# Mutating a nanobody against ribosomal protein uL24

The target was the bacterial large ribosomal subunit protein uL24.

Target sequence: MKKFKKGDIVLVTAGKDKGKIGEITKVLPKSDAVVVKGANMYKKHVKPTQNTEGGMVSRERPLSTGKISHVQDGKQLRFAQRKKL

Starting nanobody, numbered sequentially along the chain: DVQLVESGGGLVNPGGSLRLSCAASGRITSSDLMGWFRQAPGKEREFVVAIYGRIFRYDAVSLEGRFTISRDNAKNTVYLQINSLRPEDTAVYYCASAEVSVLVDMERPSDFDYWGQGTLVTVSS

In silico complex, binder last:
């Protein structure tokens, strides 16, 4: 059974990226999580190596599959964002 | 390059309806997000509605469901059906597209890659 796979397009339904749409770049089955390109970003200090300068870099933190929904053809997922005026 | 061409704008009476079209050419694929934005005089461009694939739709709640997006893949065209028109709906309506391989905020105009020229909708008072 394929719930989520690399390349799937998903809507983020919770957290700081709620309401955004993007592509899964990695699936973490043991953690029931995925990585969505550009989502759930944080800054990490990476130590210098012989081949890299190091410093602060932005990385995607895994997202729980409970915080995403499919938007692929043949499966209707709808998320309406309400604005109060 | 992708080109988007809107049509169907015009002058309408309050309570009326209008259907806008957005014809896409170039490298638009089924993986592209298509959306409608509008800009009233003196205001920022605001999100109206978006569609991804055949069936995923996302709309602005403040518009009370009066705006419906649909897609004709054979003609590579999206449509905006506007019902129960009000004077506040007077704006230039824009069609836009985005590639969703990078995270997209559907309500943020700067996250969309391609834009049409706009079509003016005027609702008389």

All structures and binding effects described here were computed, not measured.

## Candidate 1: Y52→M and V100→Q

This pair was predicted to impair binding severely, leaving no reliable pose. In the starting design, the nanobody's Y52 (CDR2) and V100 (CDR3) both lay against the target's I9 and I21, with Y52 also reaching V71. A flexible methionine and a polar glutamine probably covered this hydrophobic patch less well.

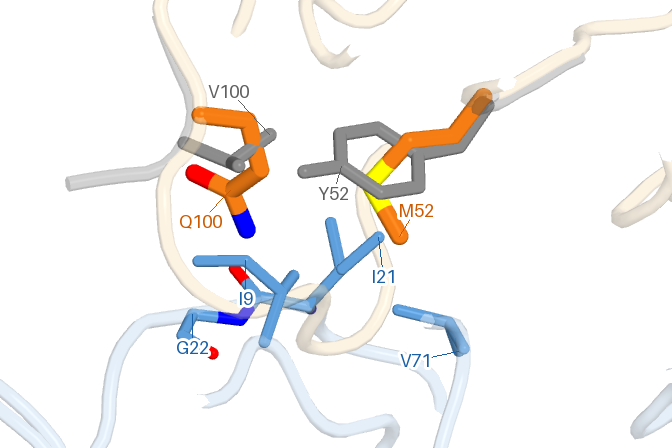
Y52→M and V100→Q on the starting pose near target I9, I21 and V71, with old side chains gray, new ones orange and target residues blue. Here and below, any dashes link polar atoms that lie close in one sampled model; the text counts only contacts that most of the models share.

## Candidate 2: Y52→R, I55→F and Y58→F

Predicted binding fell sharply with these CDR2 mutations. Y58 had rested on the target's F79, while I55 only grazed its G74. Placing arginine's charge against the nonpolar patch beneath Y52 was a plausible cause, though no dependable structure emerged to confirm it.

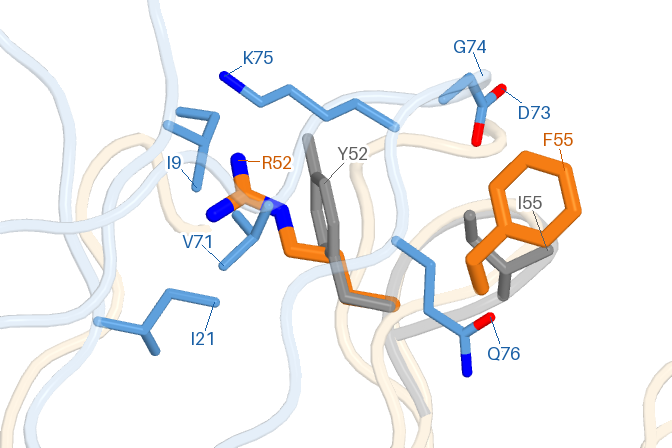
Y52→R and I55→F overlaid on the starting pose, near target I9, I21, V71 and G74.

## Candidate 3: I55→S and V104→Q

Together, these were predicted to weaken binding greatly. I55 had contributed little contact, but V104 in CDR3 had both packed against the target's I21 and hydrogen-bonded to it, backbone to backbone. Glutamine could in principle keep that bond, but may have made a poor neighbor for isoleucine.

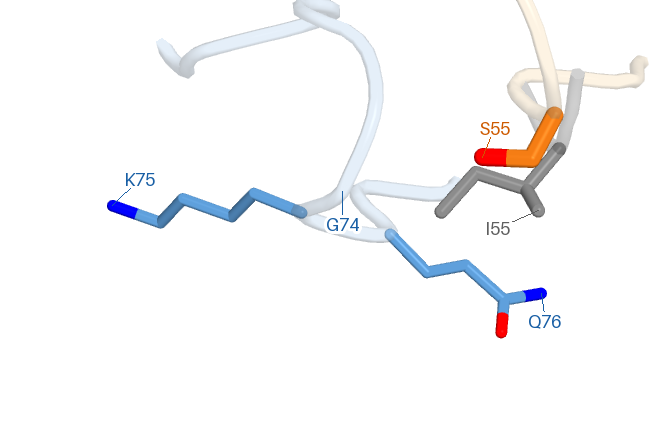
I55→S overlaid on the starting pose, beside target G74, K75 and Q76.

## Candidate 4: Y52→D, F56→M and M106→Y

The prediction was a large loss of binding. All the original residues had made hydrophobic contacts, including F56 with the target's L11 and V71, and M106 with its I21. Removing the CDR2 rings and bringing in an aspartate likely disrupted that packing.

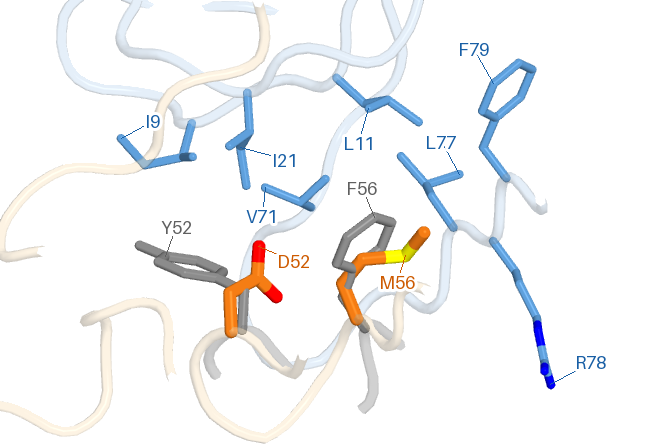
F56→M and Y52→D overlaid on the starting pose, near target I9, L11, I21 and V71.

## Candidate 5: I55→G and V104→F

Here the mutations were predicted to impair binding heavily. Phenylalanine kept position 104 hydrophobic, but its bulk may have crowded the backbone pairing with the target's I21. Glycine could also have loosened CDR2, and without a trustworthy pose the effects could not be separated.

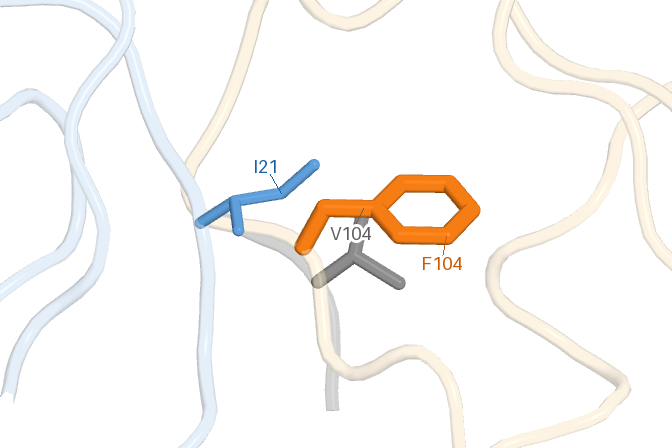
V104→F beside target I21.

## Candidate 6: L33→P, Y58→L and D59→R

A steep drop in predicted binding followed. D59 had formed a salt bridge with the target's R78, so arginine risked turning attraction into repulsion. Leucine removed the ring lying on target F79, and proline may have distorted CDR1, where L33 had brushed target I21.

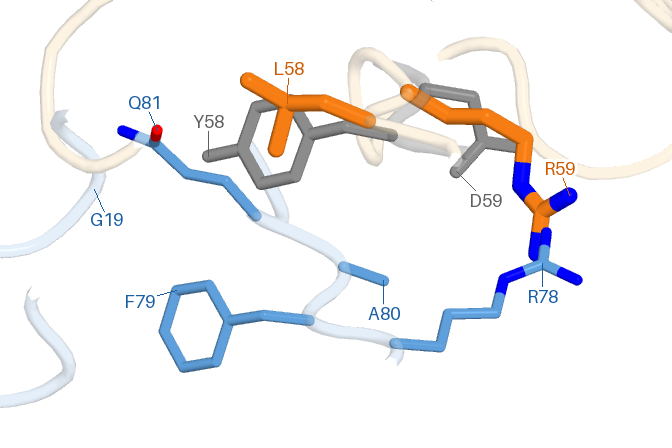
Y58→L and D59→R overlaid on the starting pose, near target R78 and F79.

## Candidate 7: F56→W, V100→N and L103→Y

This combination was predicted to bind far more weakly. L103 in CDR3 had nestled among the target's D17, K20, I21, G38 and A39, where tyrosine may not have fitted. Tryptophan also enlarged the ring on target L11 and V71, while asparagine brought polarity to target I9 and I21.

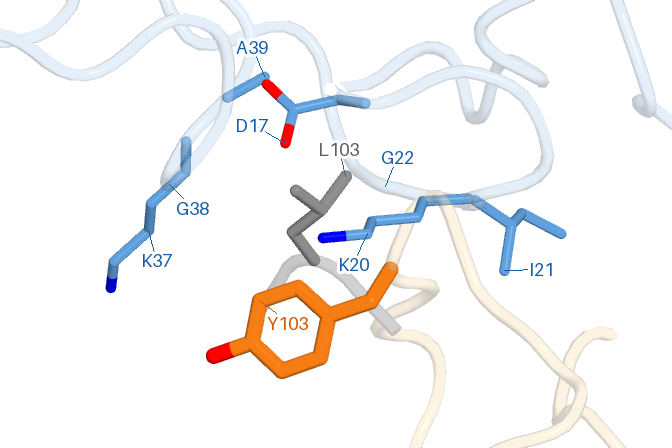
L103→Y overlaid on the starting pose, among target D17, K20, I21, G38 and A39.

## Candidate 8: G53→V and Y58→F

Binding was predicted to suffer badly, and the starting design remained the running best. G53 had made only glancing contact with the target's D73, and F58 retained a ring for target F79, so the contacts explained little. Perhaps CDR2 needed a backbone shape that glycine adopts more easily than valine.

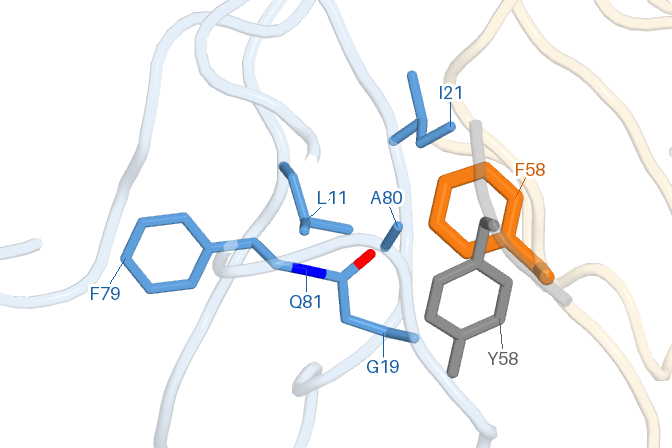
Y58→F near target L11, I21 and F79.

## Candidate 9: A98→T and S101→R

These CDR3 mutations were predicted to improve binding, and both entered the running best. Position 98 had no consistent target contact before or after, and R101, like the serine, only skimmed the target's E23 and K37. Nearby, the nanobody's V100 gained packing on target G22 but lost its backbone hydrogen bond to E23. That exchange did not clearly explain the gain.

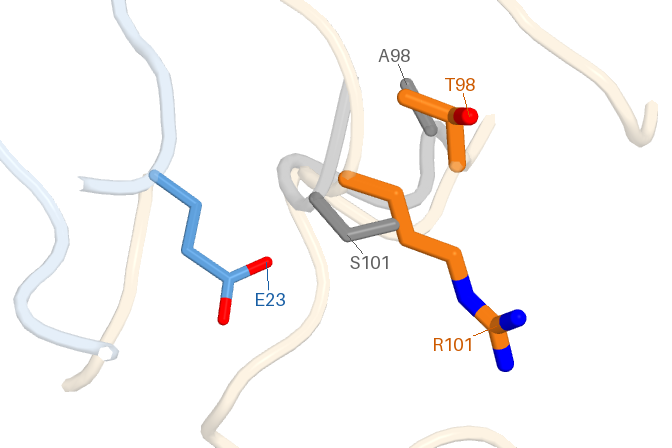
S101→R and A98→T, with target E23.

## Candidate 10: Y52→Q, I55→T and D59→E

Against the new running best, this set was predicted to impair binding substantially. Y52 had been covering the target's I9, I21 and V71 and hydrogen-bonding to Q72. I55 had packed on target G74, while D59 barely reached F79 and A80. Losing the ring at 52 again seemed the likeliest problem.

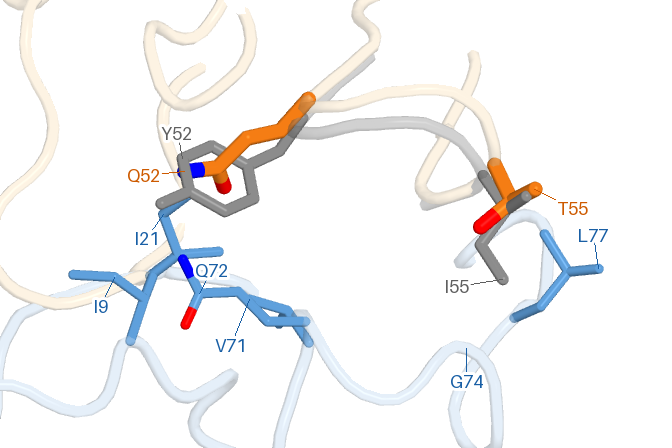
Y52→Q and I55→T overlaid on the running best's pose, near target I9, I21, V71, Q72 and G74.

## Candidate 11: S31→R, Y52→F and Y58→F

Predicted binding improved, making this the running best. In CDR1, S31 had lacked a stable contact, whereas R31 formed a salt bridge with the target's E23 and a hydrogen bond to its G7 backbone. F52 gave up the bond to target Q72 but kept the hydrophobic packing.

The pose shifted too. Y58 had contacted target A80 and hydrogen-bonded to R82, but F58 lay against L11 and Q81. The nanobody's D59 gained a salt bridge to target R82 and a backbone bond to K83. No mutation could take sole credit, although Y58→F, also present in candidates 2 and 8, was evidently tolerable here.

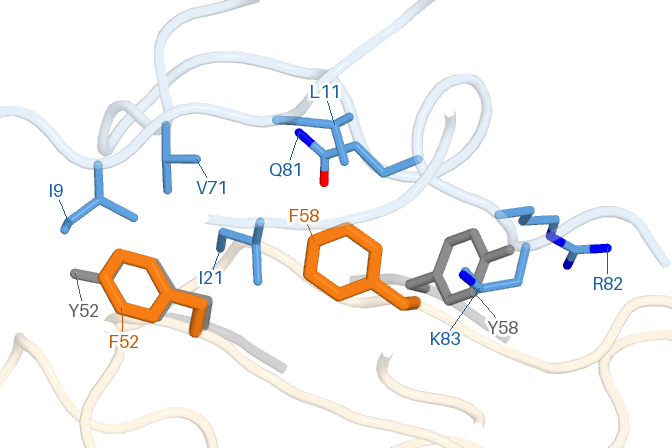
Y52→F and Y58→F near target I9, L11, I21, V71 and Q81.

## Candidate 12: F52→Y, R101→Y and V102→D

These mutations were predicted to cost a great deal of binding. Tyrosine had already served on the target's I9, I21 and V71, so suspicion fell on CDR3. There, R101 had shared a backbone hydrogen bond with target E23, and V102 had packed on K37. Aspartate might have paired with that lysine, but no credible pose was found.

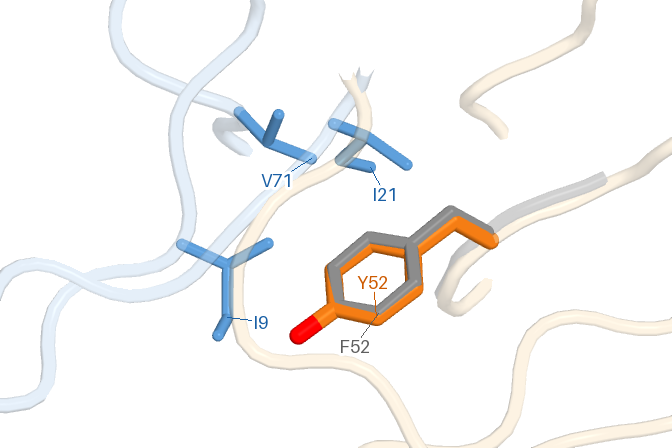
F52→Y overlaid on the running best's pose, against target I9, I21 and V71.

## Candidate 13: R101→S, M106→P and E107→R

This trio was predicted to improve binding and was carried forward. The restored S101 kept the backbone bond to the target's E23 and added a further hydrogen bond to it. Position 106 moved from target I21 to F79, an aromatic surface well suited to proline's ring. E107 had lain against target K83, whereas R107 packed on F79 and R82 and hydrogen-bonded to the Q81 backbone, despite sitting near the positive K84.

The pose shifted again. The nanobody's R31 gained packing on target I9 and its framework E46 met R82, while F58 left target L11 and D59 left R82. The benefit may have come from this rearrangement as a whole.

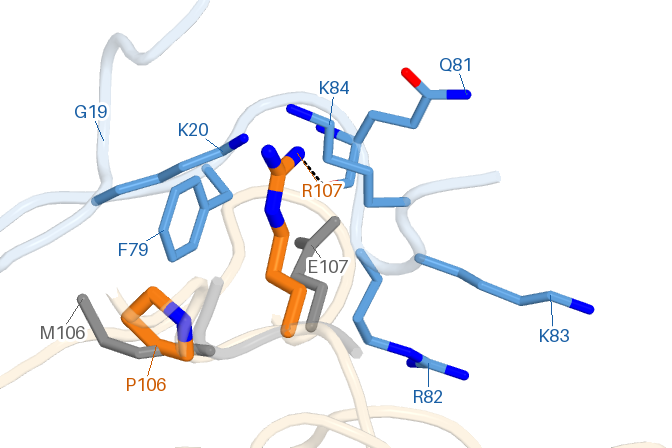
E107→R and M106→P near target F79, Q81, R82 and K84, with the previous binder overlaid on the new pose.

## Candidate 14: L33→V and L103→K

Modelled binding deteriorated drastically. L33 had packed on the target's I21, which the shorter valine might not reach. L103 had filled its niche around target I21, G38 and A39, and lysine would bring a positive charge there, close to target K20 and K37.

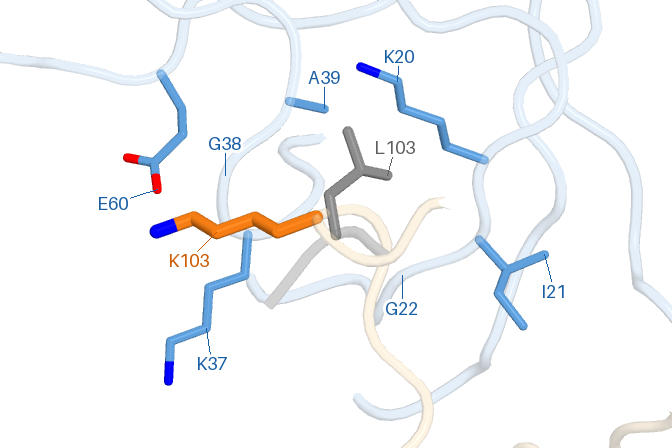
L103→K overlaid on the running best's pose, among target K20, I21, K37, G38 and A39.

## Candidate 15: F56→L and S101→E

The pair was predicted to impair binding strongly. F56 had spread across the target's V71 and G74 through L77, a surface leucine would cover less fully. Glutamate at 101 replaced a hydrogen-bond partner of target E23 with a like charge, which probably added repulsion.

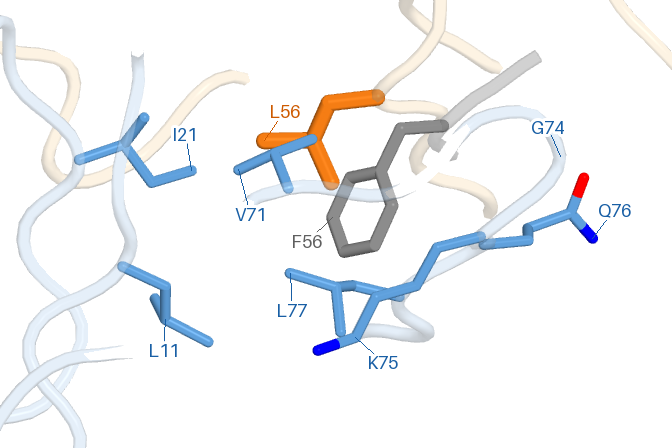
F56→L near target V71, G74, K75, Q76 and L77.

## Candidate 16: D59→K, V100→W and P106→N

Much weaker binding was predicted for this combination. D59 had regained its salt bridge with the target's R78, which lysine would likely repel. Tryptophan may have been too large for V100's place on target I9, I21 and G22, and asparagine removed proline's nonpolar contact with target F79.

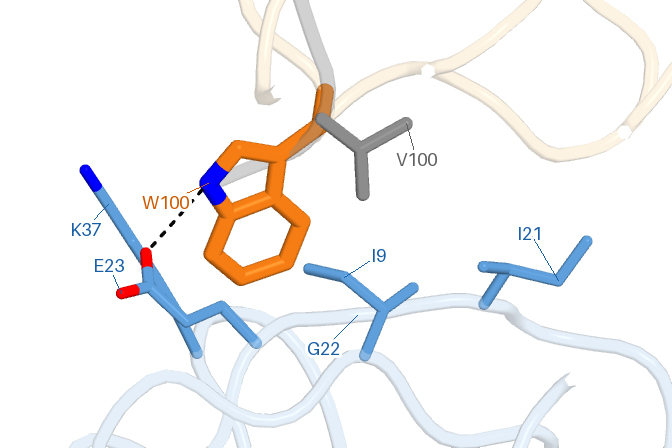
V100→W near target I9, I21 and G22.

## Candidate 17: F56→V, L103→V and R107→G

Shrinking these side chains was predicted to impair binding severely. F56 had covered the target's V71 region, L103 the niche by its I21, and R107 its F79 and R82. Smaller residues presumably left gaps across the interface.

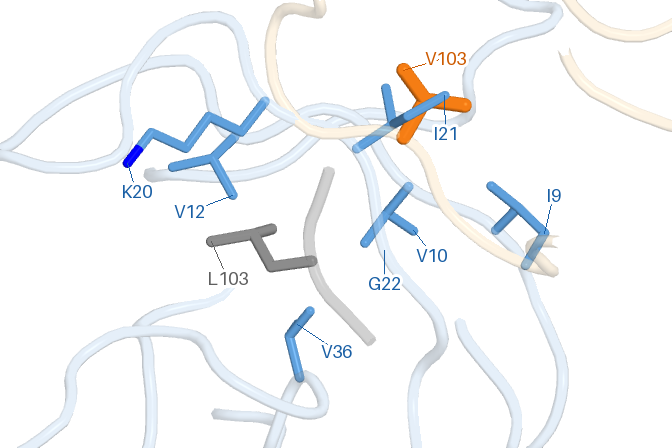
L103→V overlaid on the running best's pose, near target K20, I21 and G22.

## What the predictions favor against uL24

Candidate 13 was the overall best, with a confidently modelled interface and far better predicted binding than the start. It carried S31→R, Y52→F, Y58→F, A98→T, M106→P and E107→R.

Final sequence: DVQLVESGGGLVNPGGSLRLSCAASGRITSRDLMGWFRQAPGKEREFVVAIFGRIFRFDAVSLEGRFTISRDNAKNTVYLQINSLRPEDTAVYYCASTEVSVLVDPRRPSDFDYWGQGTLVTVSS

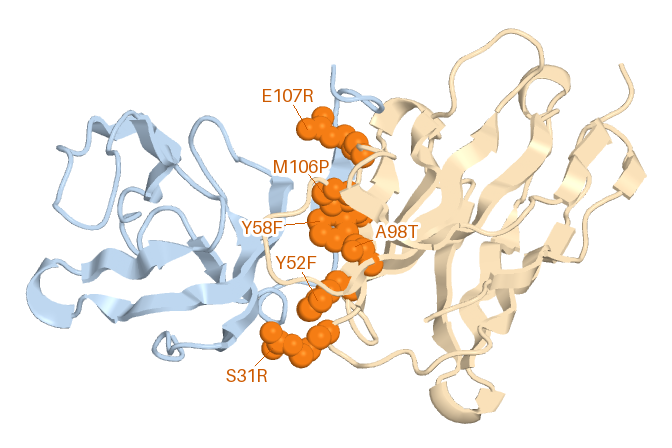
The final complex, with the target pale blue, the nanobody pale orange and side chains that differ from the start as orange spheres.

Because mutations always came in groups, preferences at single positions remain inferences. The predictions favored nonpolar cover for the target's I9, I21, V71, L77 and F79. On the nanobody, that meant aromatic rings at 52, 56 and 58, valine at 100, leucine at 33 and 103, and proline at 106.

Backbone hydrogen bonds secured this packing. The nanobody's R57, D59 and V61 paired with the target's K75, L77 and F79, while its S101, L103 and V104 paired with target E23, K37 and I21. Around them, the favored design matched charges locally: nanobody R31 with target E23, D59 with R78, E46 with R82, E44 with K83 and D105 with K84. Some like-charge proximity was tolerated, as with nanobody R107, which packed on target F79 and R82.

The predictions argued against losing the ring at nanobody position 52, changing the size or polarity of 56, 100, 103 or 104, and placing a positive charge at 59 or a negative one at 101.